# A minibinder against Streptomyces pyridoxamine 5'-phosphate oxidase

Target, pyridoxamine 5'-phosphate oxidase from Streptomyces: MTVQPLPPVPGTRMVELDRRESLRLLMRVSMGRVGFTHQALPVIRPVNHLVNDDGDIVIRTHAGAALLATTSASEVVVYEADQIDEATHTGWSVMVTGTASRVTDPLTLARYRTELTPWINTEMEHVVRIRADFVTGYRLETTAV

Starting binder: GLEDSFEENVRELMDALGMSREDAAKEVREMIDWVRRKFPGKSPEQQEAALRTLVALKAIYLSHLKLFR

Predicted structure:
């Protein structure tokens, strides 16, 4: 490693994305991670997701009881997904912040269970909706100088 | 209340992210309005904690992404 970063000629820059582009990028991947607090402990869980017609995040998780308790405790929930090329350090990251609720409508529940293919097969999963109340997204781009 | 920490939260976004005061203030105002709407029956302490969480998440998350520069 040389004397970096003075001055790295090719670099990257962050370009903030608006809500629409951020949600569109989330639709391009099927996995992310949900973050929440359970009994004062931070918890991060990788999960499969989809983005529904309202722009909210829908996940299947066995941590659903703990995640759903955050709504009763006035707790904020986050969801993050990204796609970053390790070689070029370009790509994007999107963070969704809001509150969680259980999906209970039987027809909707059946559809989401079909569309969400779990990486870990477990019988104790909940289908949870995370409201996309705040969406923050960034693209990492190569500076062409 | 939520307004008591307004300036401190604005300064945190400015310091962490390089946001203009105008942009940071707009974002903190949106967060305050959201907390009031989503948690209207919660104690002032609970509302404050939610606000601090929103501000901290944005500040930490975006600062972390700058490591890929």
């Amino acid at each position: 490693m040389t004397v970096q970063p003075l001055p790295p000629v090719p670099g990257t820059r962050m370009v903030e994305l608006d809500r629409r582009e951020s949600l569109r990028l989330l639709m391009r991947v099927s996995m992310g991670r949900v973050g929440f607090t359970h009994q004062a402990l931070p918890v991060i869980r990788p999960v499969n997701h989809l983005v529904n017609d309202d722009g909210d995040i829908v996940i299947r998780t066995h941590a659903g009881a703990a995640l759903l308790a955050t709504t009763s405790a006035s707790e904020v929930v986050v969801y993050e997904a990204d796609q970053i090329d390790e070689a070029t350090h370009t790509g994007w990251s999107v963070m969704v912040t809001g509150t969680a609720s259980r999906v209970t409508d039987p027809l909707t529940l059946a559809r989401y269970r079909t569309e969400l293919t779990p990486w870990i097969n477990t019988e104790m999963e909940h289908v949870v909706r995370i409201r996309a109340d705040f969406v923050t997204g960034y693209r990492l781009e190569t500076t062409a100088v | 209340g939520l307004e008591d920490s307004f300036e401190e939260n604005v300064r945190e976004l400015m310091d962490a992210l390089g946001m203009s005061r105008e942009d940071a203030a707009k974002e903190v105002r949106e967060m305050i309005d959201w907390v009031r709407r989503k948690f209207p029956g919660k104690s002032p302490e609970q509302q404050e904690a939610a606000l601090r969480t929103l501000v901290a998440l944005k500040a930490i998350y975006l600062s972390h992404l700058k490591l890929f520069r």

All structures and binding outcomes here were predicted, with no experiment behind them.

## Helices 2 and 3 and the loop between them

The first design changed M to Y at position 31, in helix 2, and A to K at position 49, in helix 3. Honestly, it looked like an improvement in the prediction. Y31 lay against target F134 as methionine had, while K49 formed a salt bridge with target E75 that alanine could not. Either could have helped, and both entered the working design.

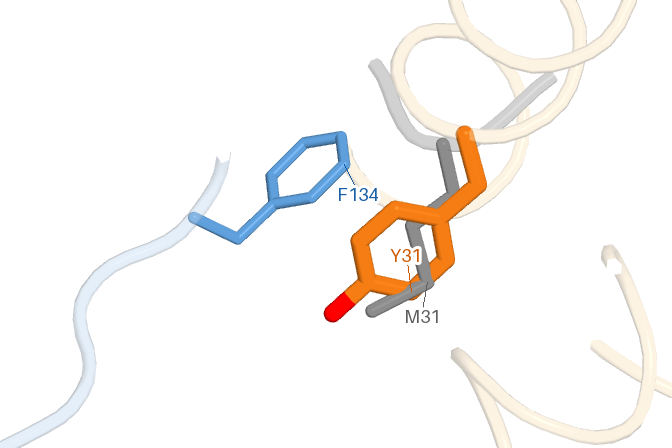
M to Y at position 31 beside target F134, with the old side chain gray, the new one orange and target residues blue. Only one of the repeated predictions is pictured each time, with dashes for its possible hydrogen bonds; the text goes by what most predictions agree on, which may be fewer bonds.

Next came E to I at position 30, K to L at 38, K to G at 49 and Y to R at 61. As a result, predicted affinity fell sharply, and no reliable binding arrangement emerged. Glycine could not keep the salt bridge. Arginine plausibly suited position 61 poorly, since tyrosine had hydrogen-bonded to target S93 and V94 and rested its ring on M95, T136 and Y138.

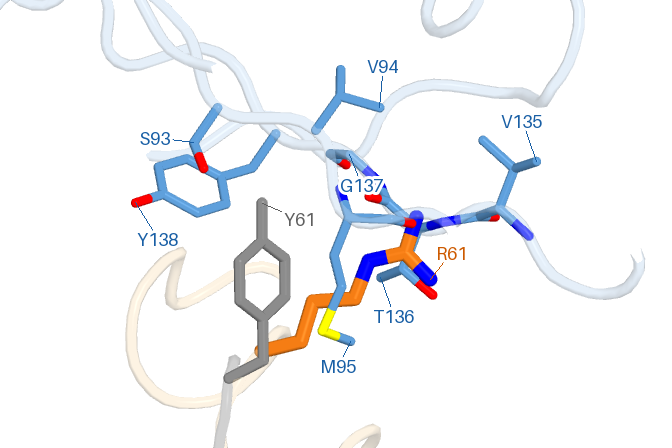
Y to R at position 61, overlaid on the earlier pose near target S93, M95 and Y138.

With W to I at position 34, F to Q at 39, K to I at 58 and L to F at 67, predicted affinity stood far below the working design's. The binder could not be placed with confidence. W34 had covered target V76, G98, T99 and F134 and hydrogen-bonded to D133, F39 had touched target S74 and T99, and K58 had paired with target E16. Any of these losses could have mattered.

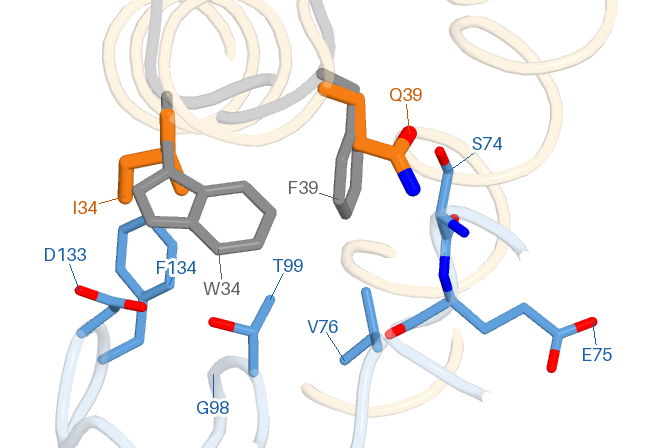
W to I at position 34 and F to Q at 39, overlaid on the earlier pose near target S74, V76 and F134.

## Helix 3 and the target's strands

L to F at position 57 with Y to W at 61 gave a binder likely on par with the working design. Where leucine had touched target M95, F57 reached G35, F36 and V78. W61 kept a hydrogen bond to target S93 but gave up tyrosine's bonds to the backbone, and W34 lost its bond to target D133. Gains and losses apparently balanced, and neither substitution was kept.

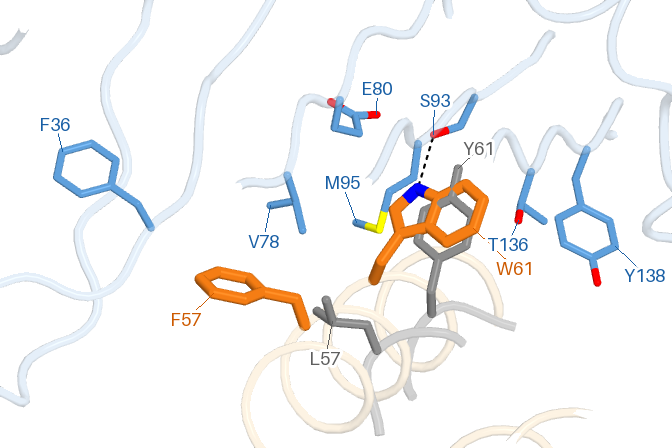
L to F at position 57 and Y to W at 61, with target F36, V78, S93 and M95.

A design with Y to M at position 31, F to Y at 39, Y to M at 61 and L to F at 65 looked like a step backward in the model. The binder shifted, and M61, lacking a ring and a hydroxyl, moved toward target R33, I44 and V78. F65 lost leucine's contacts with target M14 and Y138, and K49 parted from target E75.

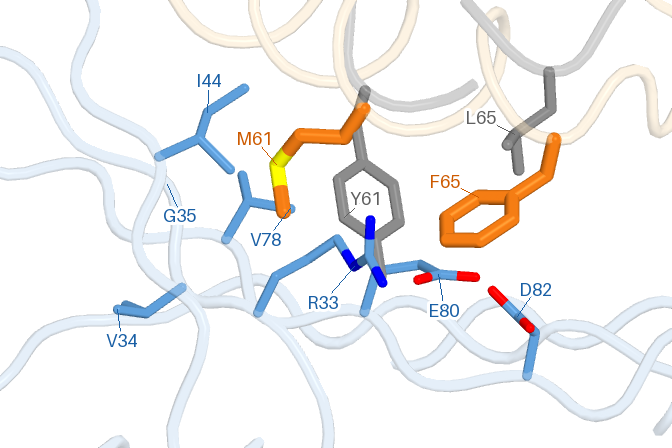
Y to M at position 61 and L to F at 65 near target R33, I44 and V78, with the old binder overlaid on the new pose.

After A to L at position 56 and Y to W at 61, computed affinity decreased. L56 found no stable partner, while W61 covered much the same surface as tyrosine without its hydrogen bonds. Extra bulk apparently did not make up for them here.

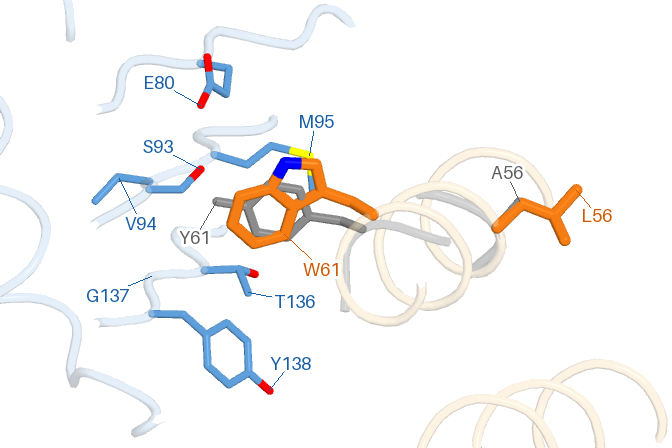
A to L at position 56 and Y to W at 61, with target S93, M95 and Y138.

## The loop and the end of helix 3

For K to F at position 38, F to M at 39, K to E at 42 and L to I at 57, the predicted verdict was greatly diminished affinity. No dependable complex formed. The loop's F39 and K42 had both leaned on target S74, and L57 on target M95. A glutamate at 42 might also have been repelled by target E75, though no cause could be singled out.

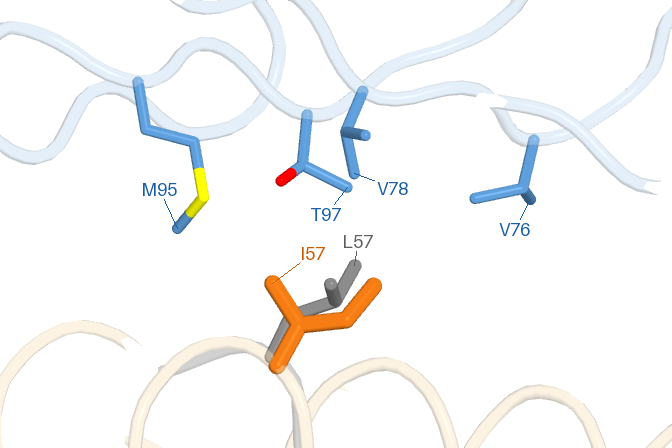
L to I at position 57, with target V76, V78, M95 and T97.

Y to W at position 61 with R to L at 69 made what was likely a poorer binder. L69 gained contact with target T12 and M14, but W61 touched only target S93 and M95 and made no hydrogen bonds. The new packing at the tail seemed too little to compensate.

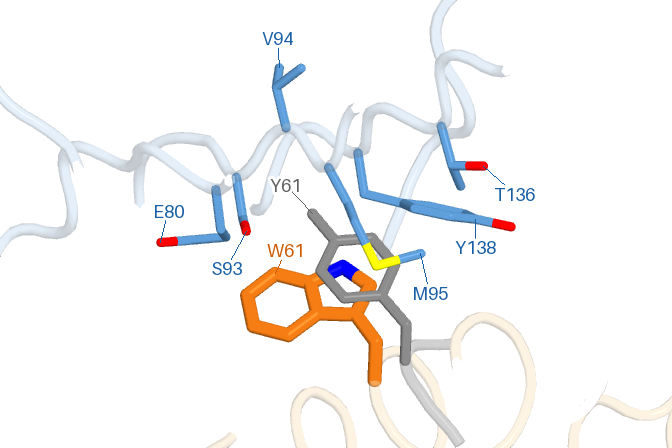
Y to W at position 61, with target S93, M95, T136 and Y138.

Another design combined F to N at position 39, Y to R at 61, L to R at 65 and L to F at 67. Frankly, the prediction looked like a large step backward, with no credible placement of the binder. Charged arginines replaced side chains that had covered target M95, M14 and Y138, a probable mismatch for that largely nonpolar surface.

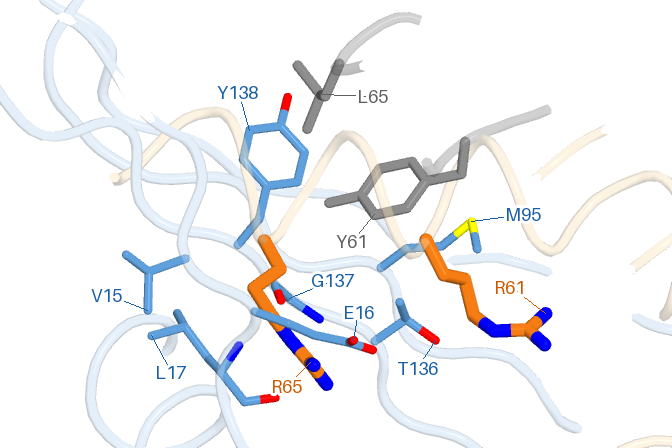
Y to R at position 61 and L to R at 65, overlaid on the earlier pose near target M95, T136 and Y138.

As a result of F to E at position 39 and K to T at 49, modelled affinity declined. Neither new residue held on to the target. The ring against target S74 and T99 was gone, as was the salt bridge to E75, suggesting that this acidic edge was a poor place to add negative charge and remove positive charge.

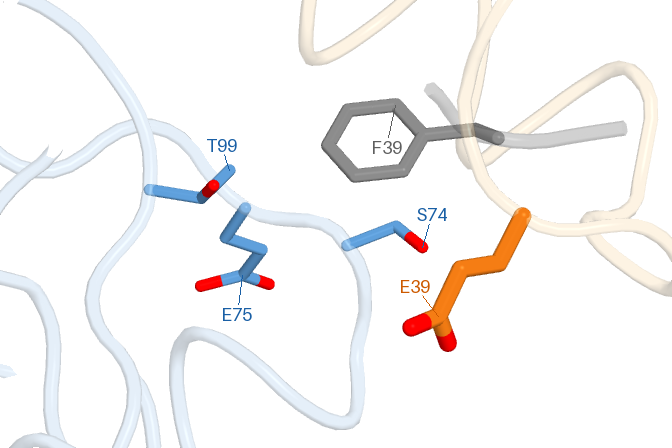
F to E at position 39, with target S74, E75 and T99.

Following F to T at position 39, Q to E at 46, L to F at 65 and L to F at 67, expected affinity was much diminished. The model gave no trustworthy complex. Q46 and L67 had contributed little direct contact, making the replacement of F39 and L65 the more natural suspect.

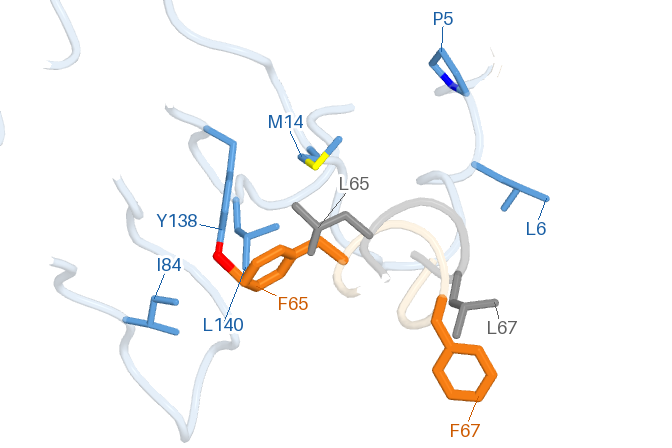
L to F at positions 65 and 67, with target M14, I84, Y138 and L140.

## Helix 2 and the aromatic contacts

W to H at position 34 with L to M at 67 yielded a likely far poorer binder, whose position on the target was uncertain. L67 had no lasting target contact, so suspicion fell on position 34. Histidine, smaller and more polar, probably could not span the patch from target V76 to F134.

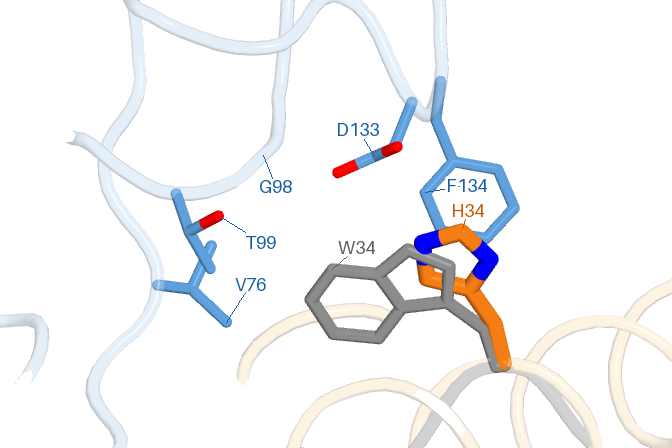
W to H at position 34, overlaid on the earlier pose near target V76, D133 and F134.

The design with E to M at position 30, F to L at 39, L to P at 67 and F to L at 68 looked like a setback in the prediction. M30 gained packing against target F134, but L39 reached S74 without T99, and the K49 salt bridge disappeared. Proline may also have disturbed the end of helix 3.

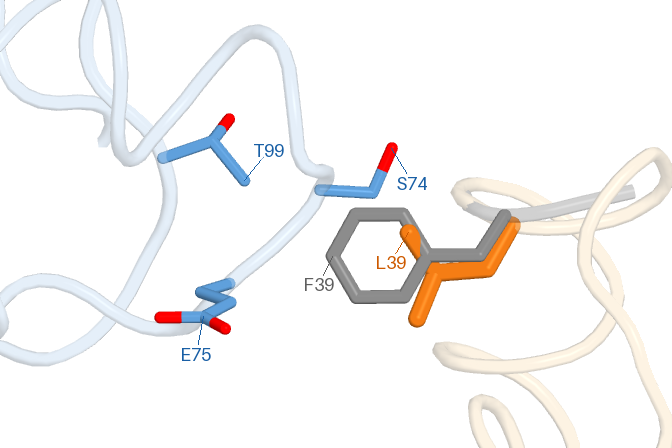
F to L at position 39, with target S74, E75 and T99.

With Y to M at position 61 and H to Y at 64, predicted affinity dropped. Y64 made new hydrogen bonds to target E80 and S93, but the binder shifted and M61 again strayed toward target R33 and V78. That repetition suggested that a ring at 61 helped hold helix 3 in place.

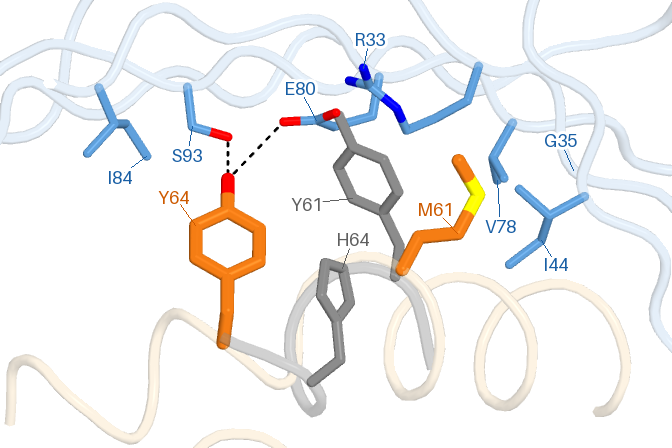
Y to M at position 61 and H to Y at 64 near target R33, E80 and S93, with the old binder overlaid on the new pose.

## Helix 1 and the length of helix 3

For L to G at position 17, A to L at 56, L to F at 57 and Y to W at 61, the computed verdict was greatly improved affinity. The binder settled into a shifted position. L56, out of contact as alanine, met target P42, and F57 spread over target G35, F36, P42, I44 and V78. W61 hydrogen-bonded to target S93 and T53 to target T37, although W34 lost its bond to target D133.

The substitutions at 57 and 61 had only broken even as a pair, so the gain seemed to need L56, G17 or both. G17, in helix 1, made no steady target contact, leaving its role unexplained. All four entered the working design.

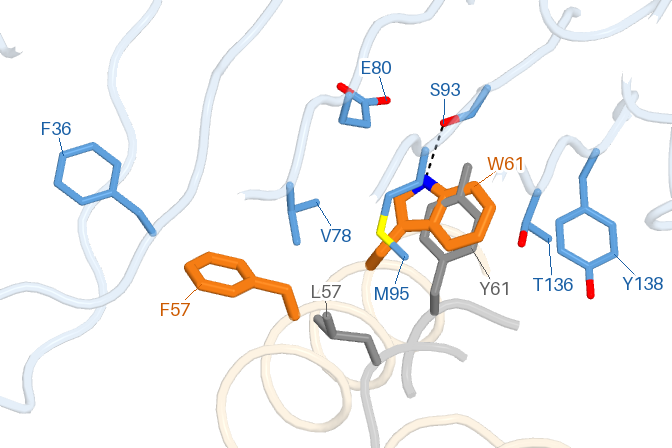
L to F at position 57 and Y to W at 61, with target F36, V78, S93 and M95.

K to S at position 49 with L to N at 62 produced a likely weaker binder than this working design. K49 had lain against target T37 and L62 against target Y138. Neither polar replacement kept its contact, probably because each offered less nonpolar surface.

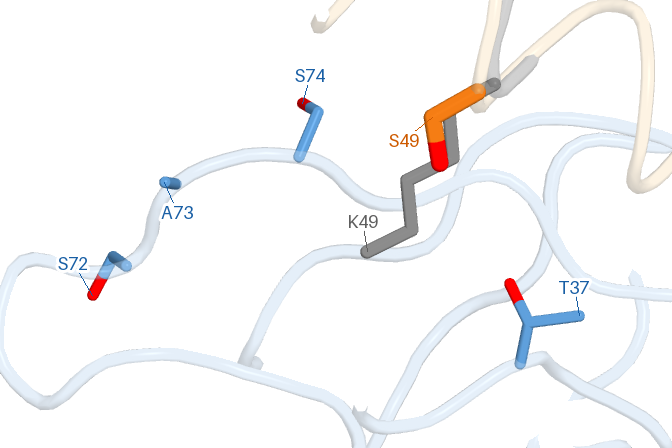
K to S at position 49, with target T37, S72, A73 and S74.

A design with L to M at position 54 and H to F at 64 looked like an improvement in the model. Flexible M54 kept leucine's contacts with target V76 and T97 and also reached F134. F64 met target I84, where histidine had no stable partner. W34 regained its bond to target D133, while L62 and L65 lost some packing. Both substitutions were kept, their separate contributions unknown.

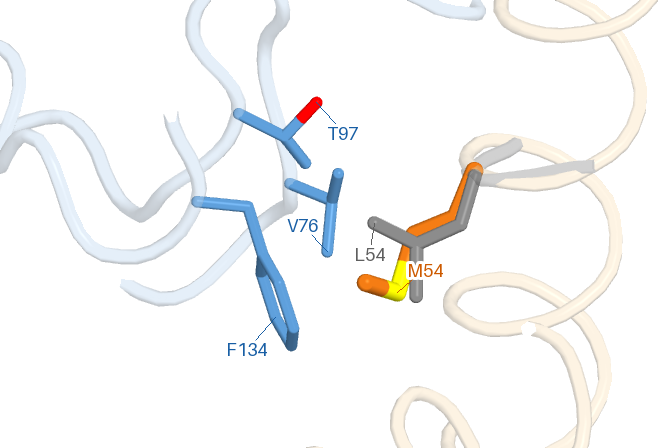
L to M at position 54, with target V76, T97 and F134.

## The whole interface

That design was the best overall, predicted to bind far better than the starting one: GLEDSFEENVRELMDAGGMSREDAAKEVREYIDWVRRKFPGKSPEQQEKALRTMVLFKAIWLSFLKLFR

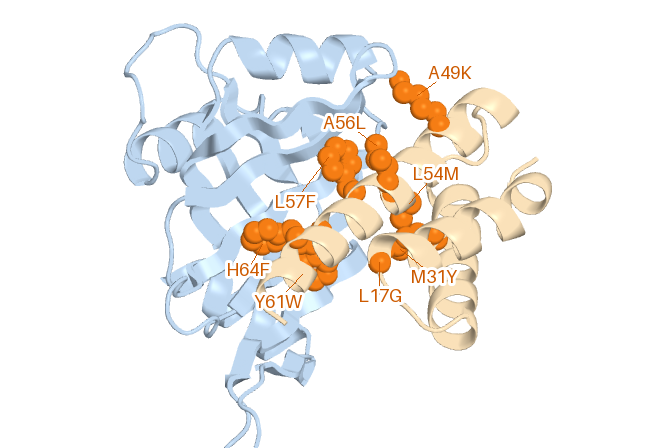
The final complex, with the target pale blue, the binder pale orange and side chains that differ from the start as orange spheres.

The predictions favored broad nonpolar coverage of the target's strands. On one side, binder W34, Y31 and M54 gathered around target F134, while the loop's F39 covered target S74, V76 and T99. Along helix 3, they favored leucine at 56 against target P42, phenylalanine at 57 over F36 and V78, and a hydrogen-bonding aromatic at 61 beside S93 and M95. Tryptophan there paid off only in combination. Hydrophobic F64, L65 and F68 extended the binder's coverage to target I84, M14 and L140.

Polar contacts completed the modelled interface: binder K49 with target E75, K38 and W34 with target D133, and T53 with target T37.

The predictions disfavored every design that replaced W34 or F39, put arginine or methionine at 61, replaced L65 or gave up K49. Those substitutions always came with others, so they are patterns to avoid rather than isolated effects.